Researcher: The target is a DUF6968 domain-containing protein from Xanthobacter.

Target sequence: MVILTHTLFIRGESGDTPVEIRLYQPEHLVEDIGESWGCRFEIDWPDETKSMVIHGVDALQALILSMMCVGVHLYVSEYHDDGVLYAPGREGGYGFPVTPNLRDLLVGRDKELF

Starting nanobody, numbered sequentially: QLQLVESGGGLVQAGGSMRLSCAASGSVENYFMGWHRQAPGKQRELVAAILGGLTAYDDSVKGRFTISRDNTKNTVYLQMNSLKVEDTAVYYCARWLSSGGKLYRYWGQGTQVTVSS

Co-folded model of the target and the binder:
């Protein structure tokens, strides 16, 4: 179940391309090695949809970590590197945190918030 | 300086299992560590990652692959079950670090995994 949709854009000469981000409701998982919580996200890049499941010890941790991993995928993307990825109405940043080891990558409002 | 050495690759039949190891010359506990793979003619892609209590999986391997670590041995593992021919790739262990606003990617030399039908 999708609990949040967030749309970014890639600047192009022929117009901007939307990049939809979807976060899913955290779910309790029973796996071979034990129980955990999983939170799935999707990013609709122009050439592929990146979909991952982030595990945490509880629903809150799985959700928070999922948001951090979205941020990581945005900041390590070629579109960020090329300066063409943006959030409407922002002077930089995307509204997502990153994992602590990568905090140095944050720009704009993301630097202030996270 | 960080060194990452992968091992455990080889030839396996479809449906089989294999465990990869990544021995690091330093701590793995507080770093974003990942397993990536690169099939011939394709880009290197992240398939699993671990940071603290976080584990993450690409949907293509979810339920089949398990990432883990042993902090006392500075080693990260990838347990691969129910292997498919499309899992054939060179598998790389990686650590990501940012400094001065730039991303630095540290890679091992890779280990070949070949899944035969």
């Amino acid at each position: 179940m999708v609990i949040l949709t967030h749309t970014l854009f890639i600047r192009g000469e022929s117009g901007d391309t939307p990049v939809e981000i979807r976060l899913y409701q955290p779910e309790h998982l029973v796996e071979d090695i034990g129980e955990s919580w999983g939170c799935r996200f999707e990013i609709d890049w122009p050439d592929e949809t990146k979909s991952m499941v982030i595990h945490g010890v509880d629903a809150l941790q799985a959700l928070i970590l999922s948001m951090m991993c979205v941020g990581v995928h945005l900041y390590v993307s070629e579109y960020h590197d090329d300066g063409v990825l943006y959030a409407p109405g922002r002077e930089g940043g995307y509204g997502f945190p990153v994992t602590p080891n990568l905090r140095d990558l944050l720009v704009g409002r993301d630097k202030e918030l996270f | 300086q960080l060194q990452l050495v992968e091992s455990g690759g080889g030839l396996v039949q479809a449906g089989g299992s294999m465990r990869l190891s990544c021995a690091a010359s330093g701590s793995v506990e507080n770093y974003f560590m990942g397993w990536h793979r690169q099939a011939p003619g394709k880009q290197r892609e992240l398939v699993a990652a671990i940071l603290g209590g976080l584990t993450a999986y690409d949907d293509s391997v979810k339920g089949r692959f398990t990432i883990s670590r042993d902090n006392t041995k500075n080693t990260v593992y990838l347990q691969m079950n129910s292997l498919k021919v499309e899992d054939t790739a060179v598998y790389y262990c990686a650590r990501w670090l940012s400094s001065g606003g730039k991303l630095y990617r540290y890679w091992g030399q890779g280990t070949q995994v070949t899944v035969s039908s």

Modeller: All structures and binding effects here are predictions from scoring modelled interfaces, not measurements.

Researcher: What does the binder mutation Leu51Phe do in CDR2?

Modeller: It is predicted to be harmless, with no gain. Both side chains rest against Thr99 in a target loop, so the ring finds no new partner. The start remains the running best.

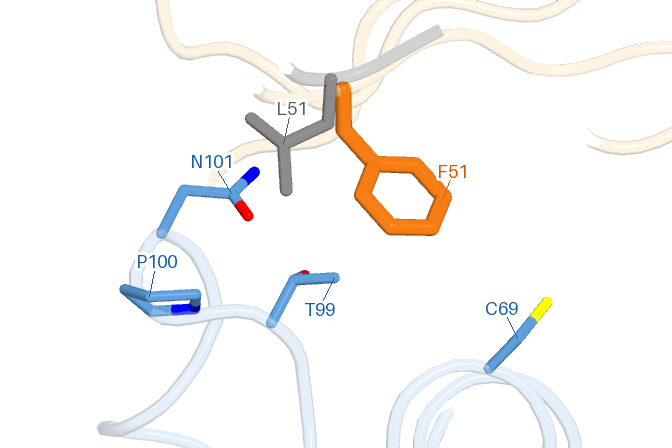
Leu51Phe, with the old side chain gray, the new one orange, and target Cys69, Thr99, Pro100 and Asn101 blue. These views use one predicted model apiece and draw its polar contacts as dashes; the discussion ignores those that don't recur across predictions.

Researcher: And Ser98Val, in CDR3?

Modeller: It scores far below the running best. Serine hydrogen-bonds to the backbone of target Asn101 and touches Leu102 and Leu105. Valine yields no reliable pose, perhaps because its branched side chain crowds that loop.

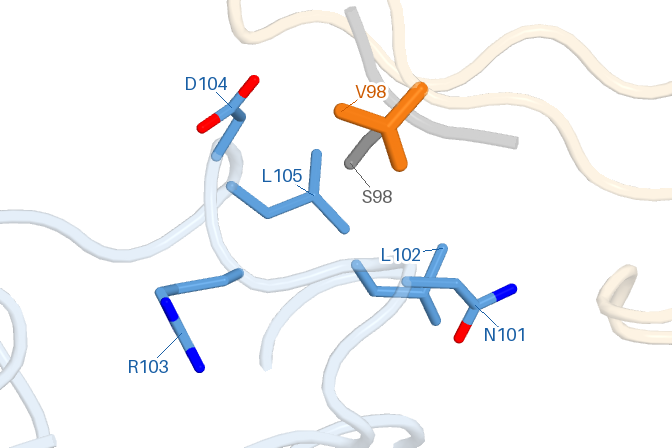
Ser98Val beside target Asn101 to Leu105.

Researcher: What about Leu51Ile?

Modeller: That is a poorer predicted binder. Leucine lies against target Thr99, whereas the isoleucine variant cannot be placed confidently. Branching near the backbone may fit badly here.

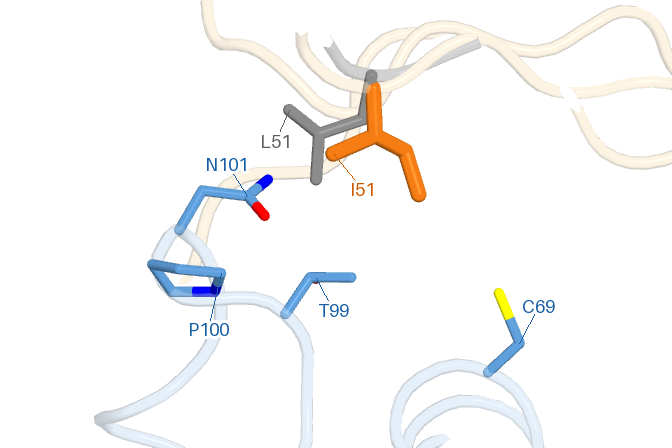
Leu51Ile near target Cys69 and Thr99 to Asn101.

Researcher: How does Tyr57Trp fare in CDR2?

Modeller: It is predicted to be very harmful. Tyrosine pairs its backbone with target Val53, in a strand, and leans on His55. With tryptophan the pose is uncertain; the larger ring might disturb that pairing.

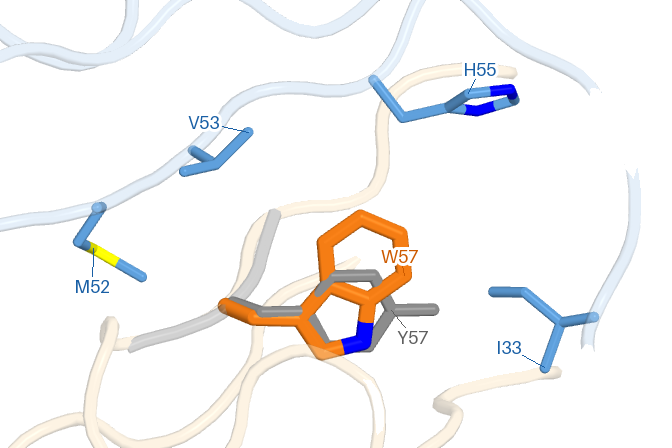
Tyr57Trp near target Ile33, Met52, Val53 and His55.

Researcher: And Trp96Leu, in CDR3?

Modeller: It scores above the start and becomes the running best. Tryptophan touches target Val72, Val76 and Leu102, while leucine keeps only Leu102. Binder Glu45 also comes near the like-charged target Glu48. These contacts do not explain the gain, though tryptophan may be too bulky.

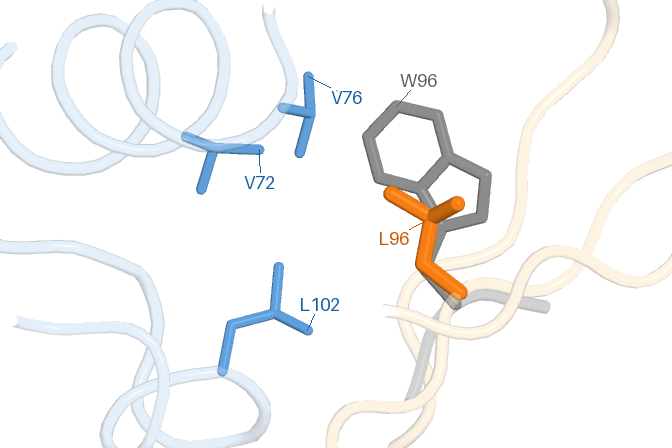
Trp96Leu beside target Val72, Val76 and Leu102.

Researcher: What does neighbouring Leu97Gln do?

Modeller: It is predicted to be helpful and is carried forward. Either residue only grazes target Leu102. Binder Glu45 no longer sits close to target Glu48, which could ease repulsion, although the link is indirect.

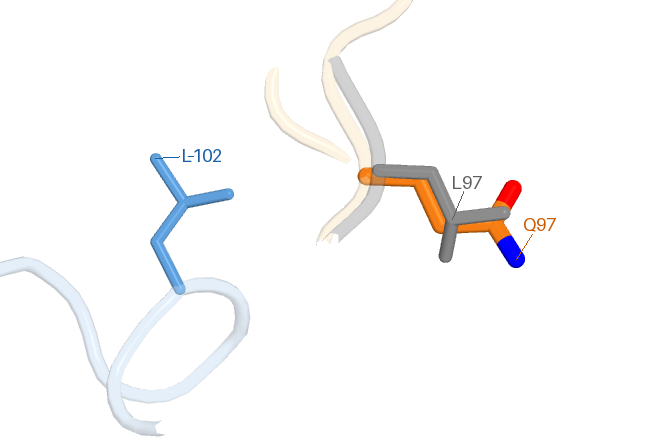
Leu97Gln beside target Leu102.

Researcher: How about Tyr31Thr, in CDR1?

Modeller: It scores about level with the running best and is not kept. Tyrosine just brushes target Asn101, and threonine has no stable contact, so there seems little to lose. Binder Leu54 also leaves target Ile54 without evident cost.

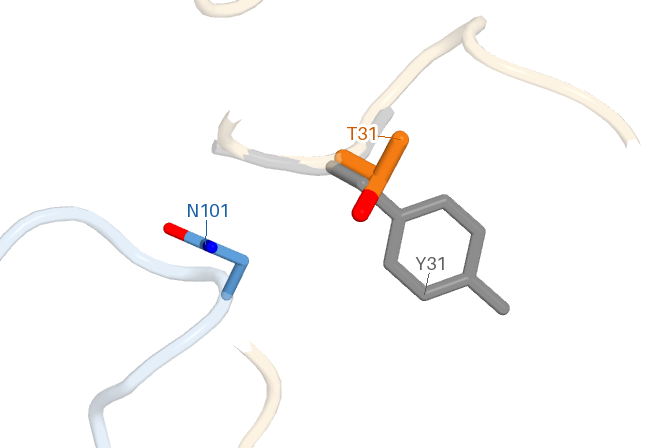
Tyr31Thr near target Asn101.

Researcher: What happens with Leu51Phe on this background?

Modeller: It is again predicted to be harmless, and leucine stays. Phenylalanine adds target Pro100 to leucine's contacts with Thr99 and Asn101, but binder Leu54 loses target Cys69. The changes may offset each other.

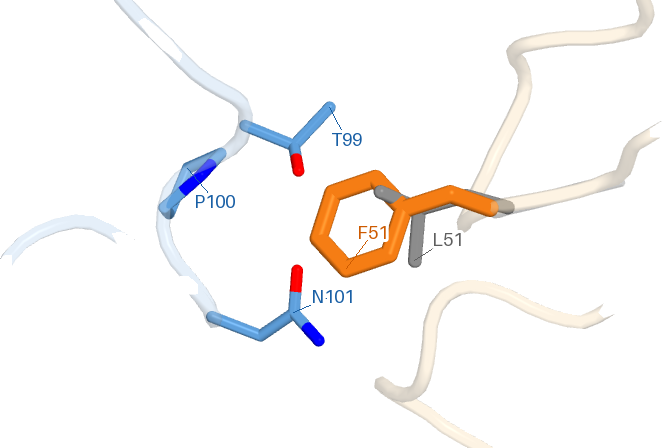
Leu51Phe beside target Thr99, Pro100 and Asn101.

Researcher: And a trial combining Tyr31Phe, Leu51Phe and Leu54Gly?

Modeller: The combination is superior by the score and becomes the running best. Phe31 settles against target Asn101, which tyrosine only brushes. In CDR2, Leu54 covers target Ile54, Leu65 and Cys69, whereas Gly54 merely skims His55 and Leu65. Binder Phe51 now reaches Leu65 and Cys69 on the target helix, keeping Thr99 and giving up Asn101. Binder Phe32 trades target Thr99 for Cys69.

Removing the leucine at 54 plausibly lets the rings onto this hydrophobic patch, which would fit Leu51Phe gaining nothing alone. Still, no single mutation can take the credit.

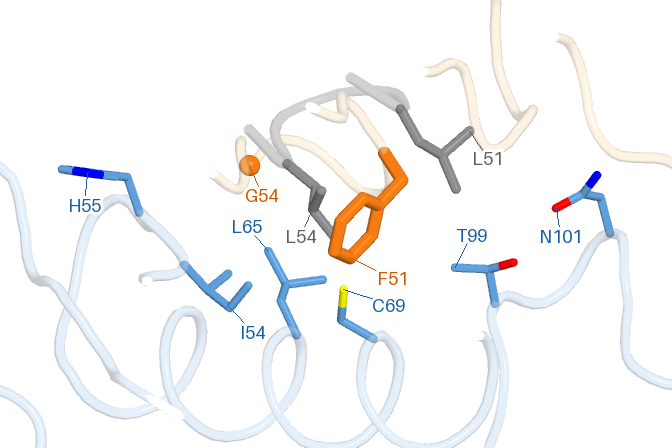
Leu51Phe and Leu54Gly among target Ile54, His55, Leu65, Cys69, Thr99 and Asn101.

Researcher: What about Phe31Gln, Phe32His and Ser98Arg together?

Modeller: They make a far poorer predicted binder and are dropped. In the running best, Phe31 meets target Asn101, Phe32 meets target Cys69 and Val72, and Ser98 bonds to the target loop. The variant has no dependable pose. Polar replacements could weaken the packing, and arginine could crowd the loop, but this trial cannot separate those effects.

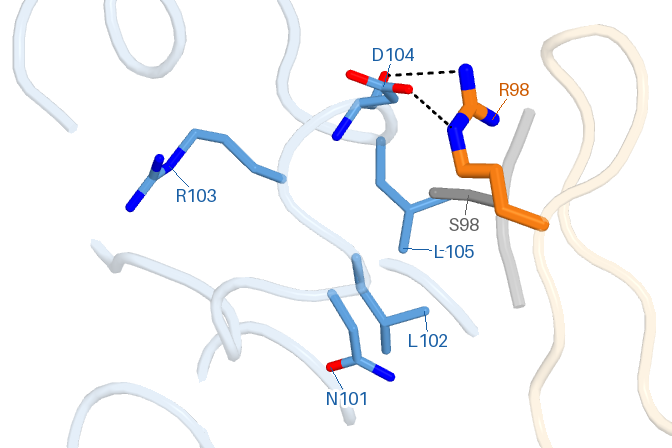
Ser98Arg beside target Asn101 to Leu105.

Researcher: How does Tyr57Asn compare?

Modeller: It scores about the same, so tyrosine stays. The backbone bond to target Val53 survives, while the packing against His55 goes. Elsewhere, binder Phe51 gains target Ile54, and binder Lys62 loses a salt bridge to target Glu31. Alongside the tryptophan result, this suggests that backbone pairing matters more than having a ring.

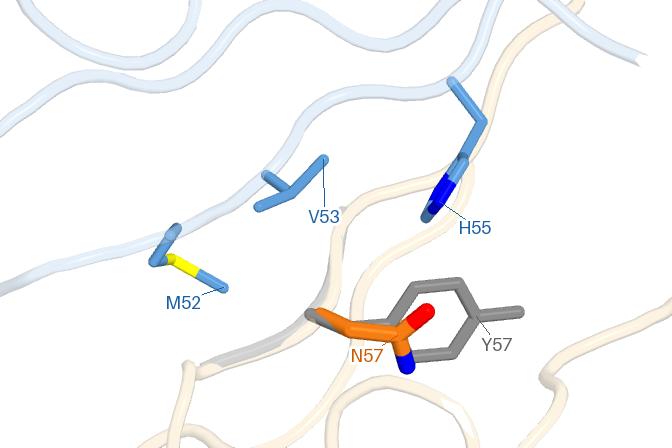
Tyr57Asn beside target Met52, Val53 and His55.

Researcher: And Ser99Pro, in CDR3?

Modeller: Proline is predicted to be harmless but is not adopted. Neither residue has much contact with target Asp104. Binder Gly100 loses its hydrogen bond to that aspartate, while binder Phe32 and Ser98 gain bonds to target Asn101 and Leu102 respectively, perhaps an even exchange.

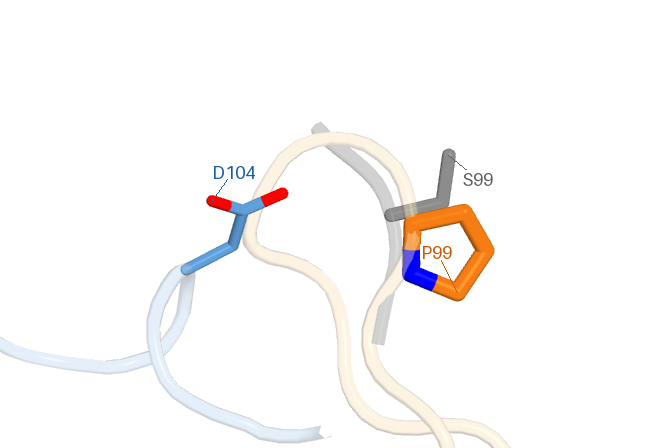
Ser99Pro near target Asp104.

Researcher: What comes of Ala56Leu in CDR2 with Gln97Gly and Ser98Val?

Modeller: That design is far inferior by the score. Ala56 and Gln97 touch the target only lightly, while Ser98 bonds to target Asn101; after the mutations, no pose is trustworthy. Ser98Val is the likeliest cause, given its predicted harm alone, although the others may contribute.

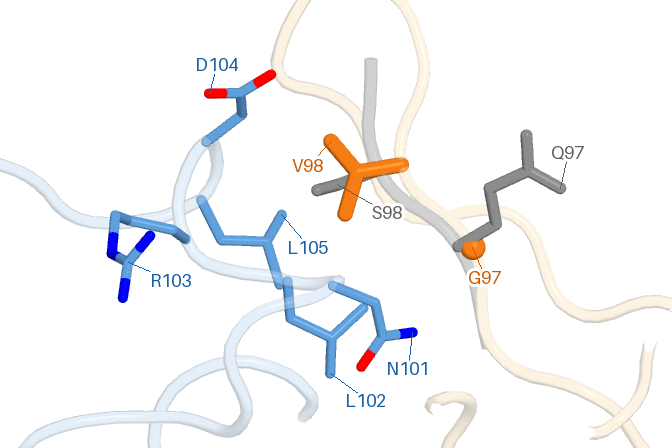
Ser98Val and Gln97Gly beside target Asn101 to Leu105.

Researcher: What about Leu96Phe?

Modeller: It is an equally good predicted binder, or nearly so, and leucine remains. Both residues touch target Leu102 and bond through their backbone to Asn101. Phenylalanine also reaches target Val76, but as with tryptophan, extra contact brings no evident reward.

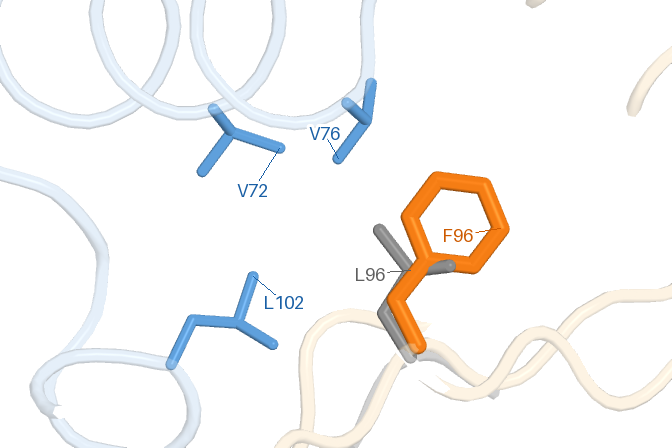
Leu96Phe beside target Val72, Val76 and Leu102.

Researcher: And Arg105Lys, also in CDR3?

Modeller: The score hardly moves, and arginine stays. Arginine hydrogen-bonds to the backbone of target Val76, which the shorter lysine scarcely reaches. The salt bridge from binder Lys62 to target Glu31 also goes, so neither interaction appears essential.

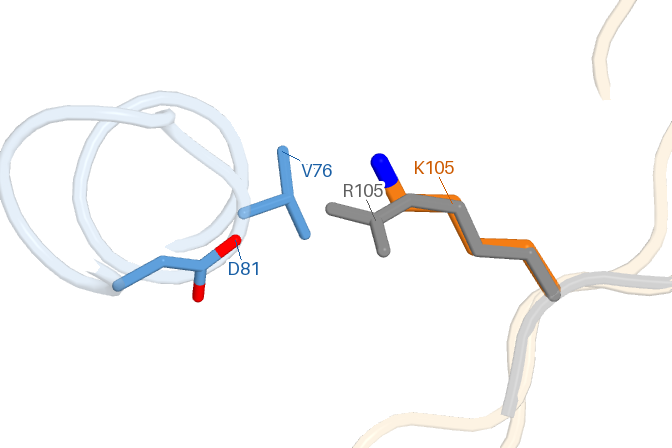
Arg105Lys near target Val76 and Asp81.

Researcher: How do Phe32Trp, Gly52Phe and Ala56Leu fare together?

Modeller: They score far below the running best. Trp32 keeps target Cys69 and Val72 and adds Thr99. In CDR2, Phe52 only grazes target Leu65, much as glycine does, and Leu56 presses on target Phe41, Met52, Ile54 and Cys69, where alanine makes little contact. However, binder Phe31 loses target Asn101, and framework Leu46 loses its backbone bond to target Lys50. The combined bulk may push the binder out of position.

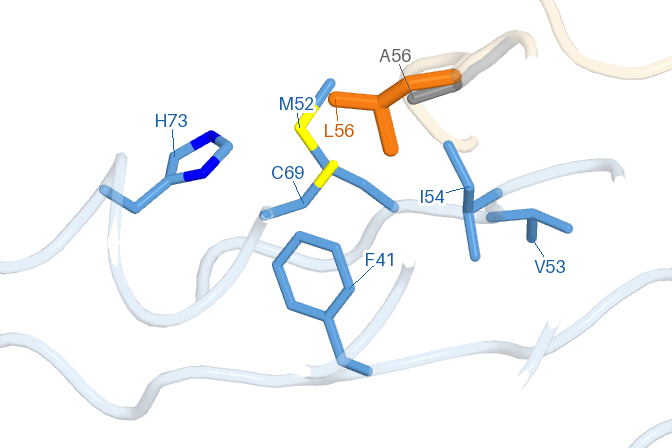
Ala56Leu among target Phe41, Met52, Ile54 and Cys69.

Researcher: What does Ser98Gly do?

Modeller: It is predicted to be harmless, and serine is retained. Glycine gives up the packing against target Leu102 and Leu105 but bonds to the Asn101 backbone through its own. Since valine fares badly, small size seems more important here than the hydroxyl.

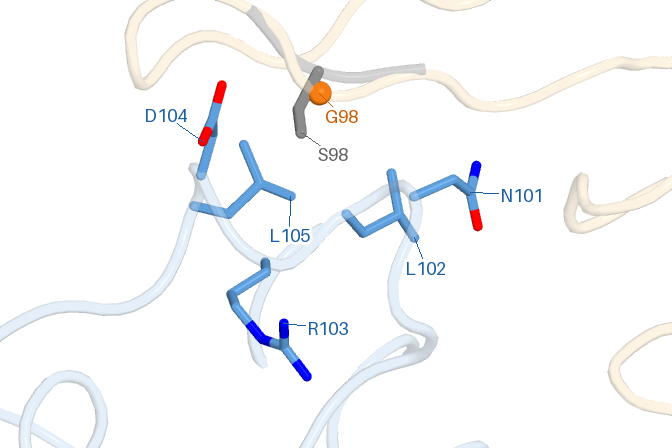
Ser98Gly beside target Asn101 to Leu105.

Researcher: Which design is best overall?

Modeller: The one carrying Tyr31Phe, Leu51Phe, Leu54Gly, Trp96Leu and Leu97Gln. It scores far above the start, with a confidently modelled interface.

Its sequence: QLQLVESGGGLVQAGGSMRLSCAASGSVENFFMGWHRQAPGKQRELVAAIFGGGTAYDDSVKGRFTISRDNTKNTVYLQMNSLKVEDTAVYYCARLQSSGGKLYRYWGQGTQVTVSS

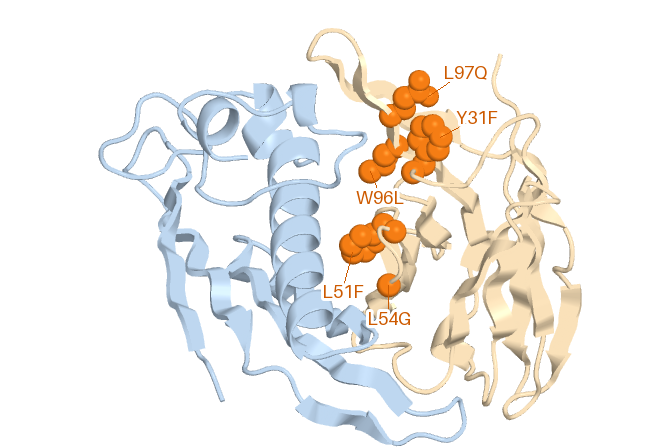
The final complex, with the target pale blue, the binder pale orange and side chains differing from the start as orange spheres.

Researcher: What does this target want from a binder?

Modeller: The predictions favor backbone pairing along the target strand, with binder Thr55, Tyr57 and Asp59 meeting target His55, Val53 and Ser51. Nearby, binder Leu46 rests on target Met52, and acidic Asp58 and Asp59 form salt bridges with target Lys50 and Arg40, though no trial tests these side chains.

On the target helix, they favor binder Phe32 and Phe51 covering Leu65, Cys69 and Val72, in combination with binder Gly54 and Phe31. For the target stretch from Asn101 to Leu105, they favor leucine or phenylalanine at binder position 96, glutamine over leucine at 97, and serine or glycine at 98, supported by binder Gly100 and Leu103.

They disfavor tryptophan at binder positions 57 and 96, isoleucine at 51 and valine at 98. They also argue against enlarging 32, 52 and 56 together, or combining polar residues at 31 and 32 with arginine at 98.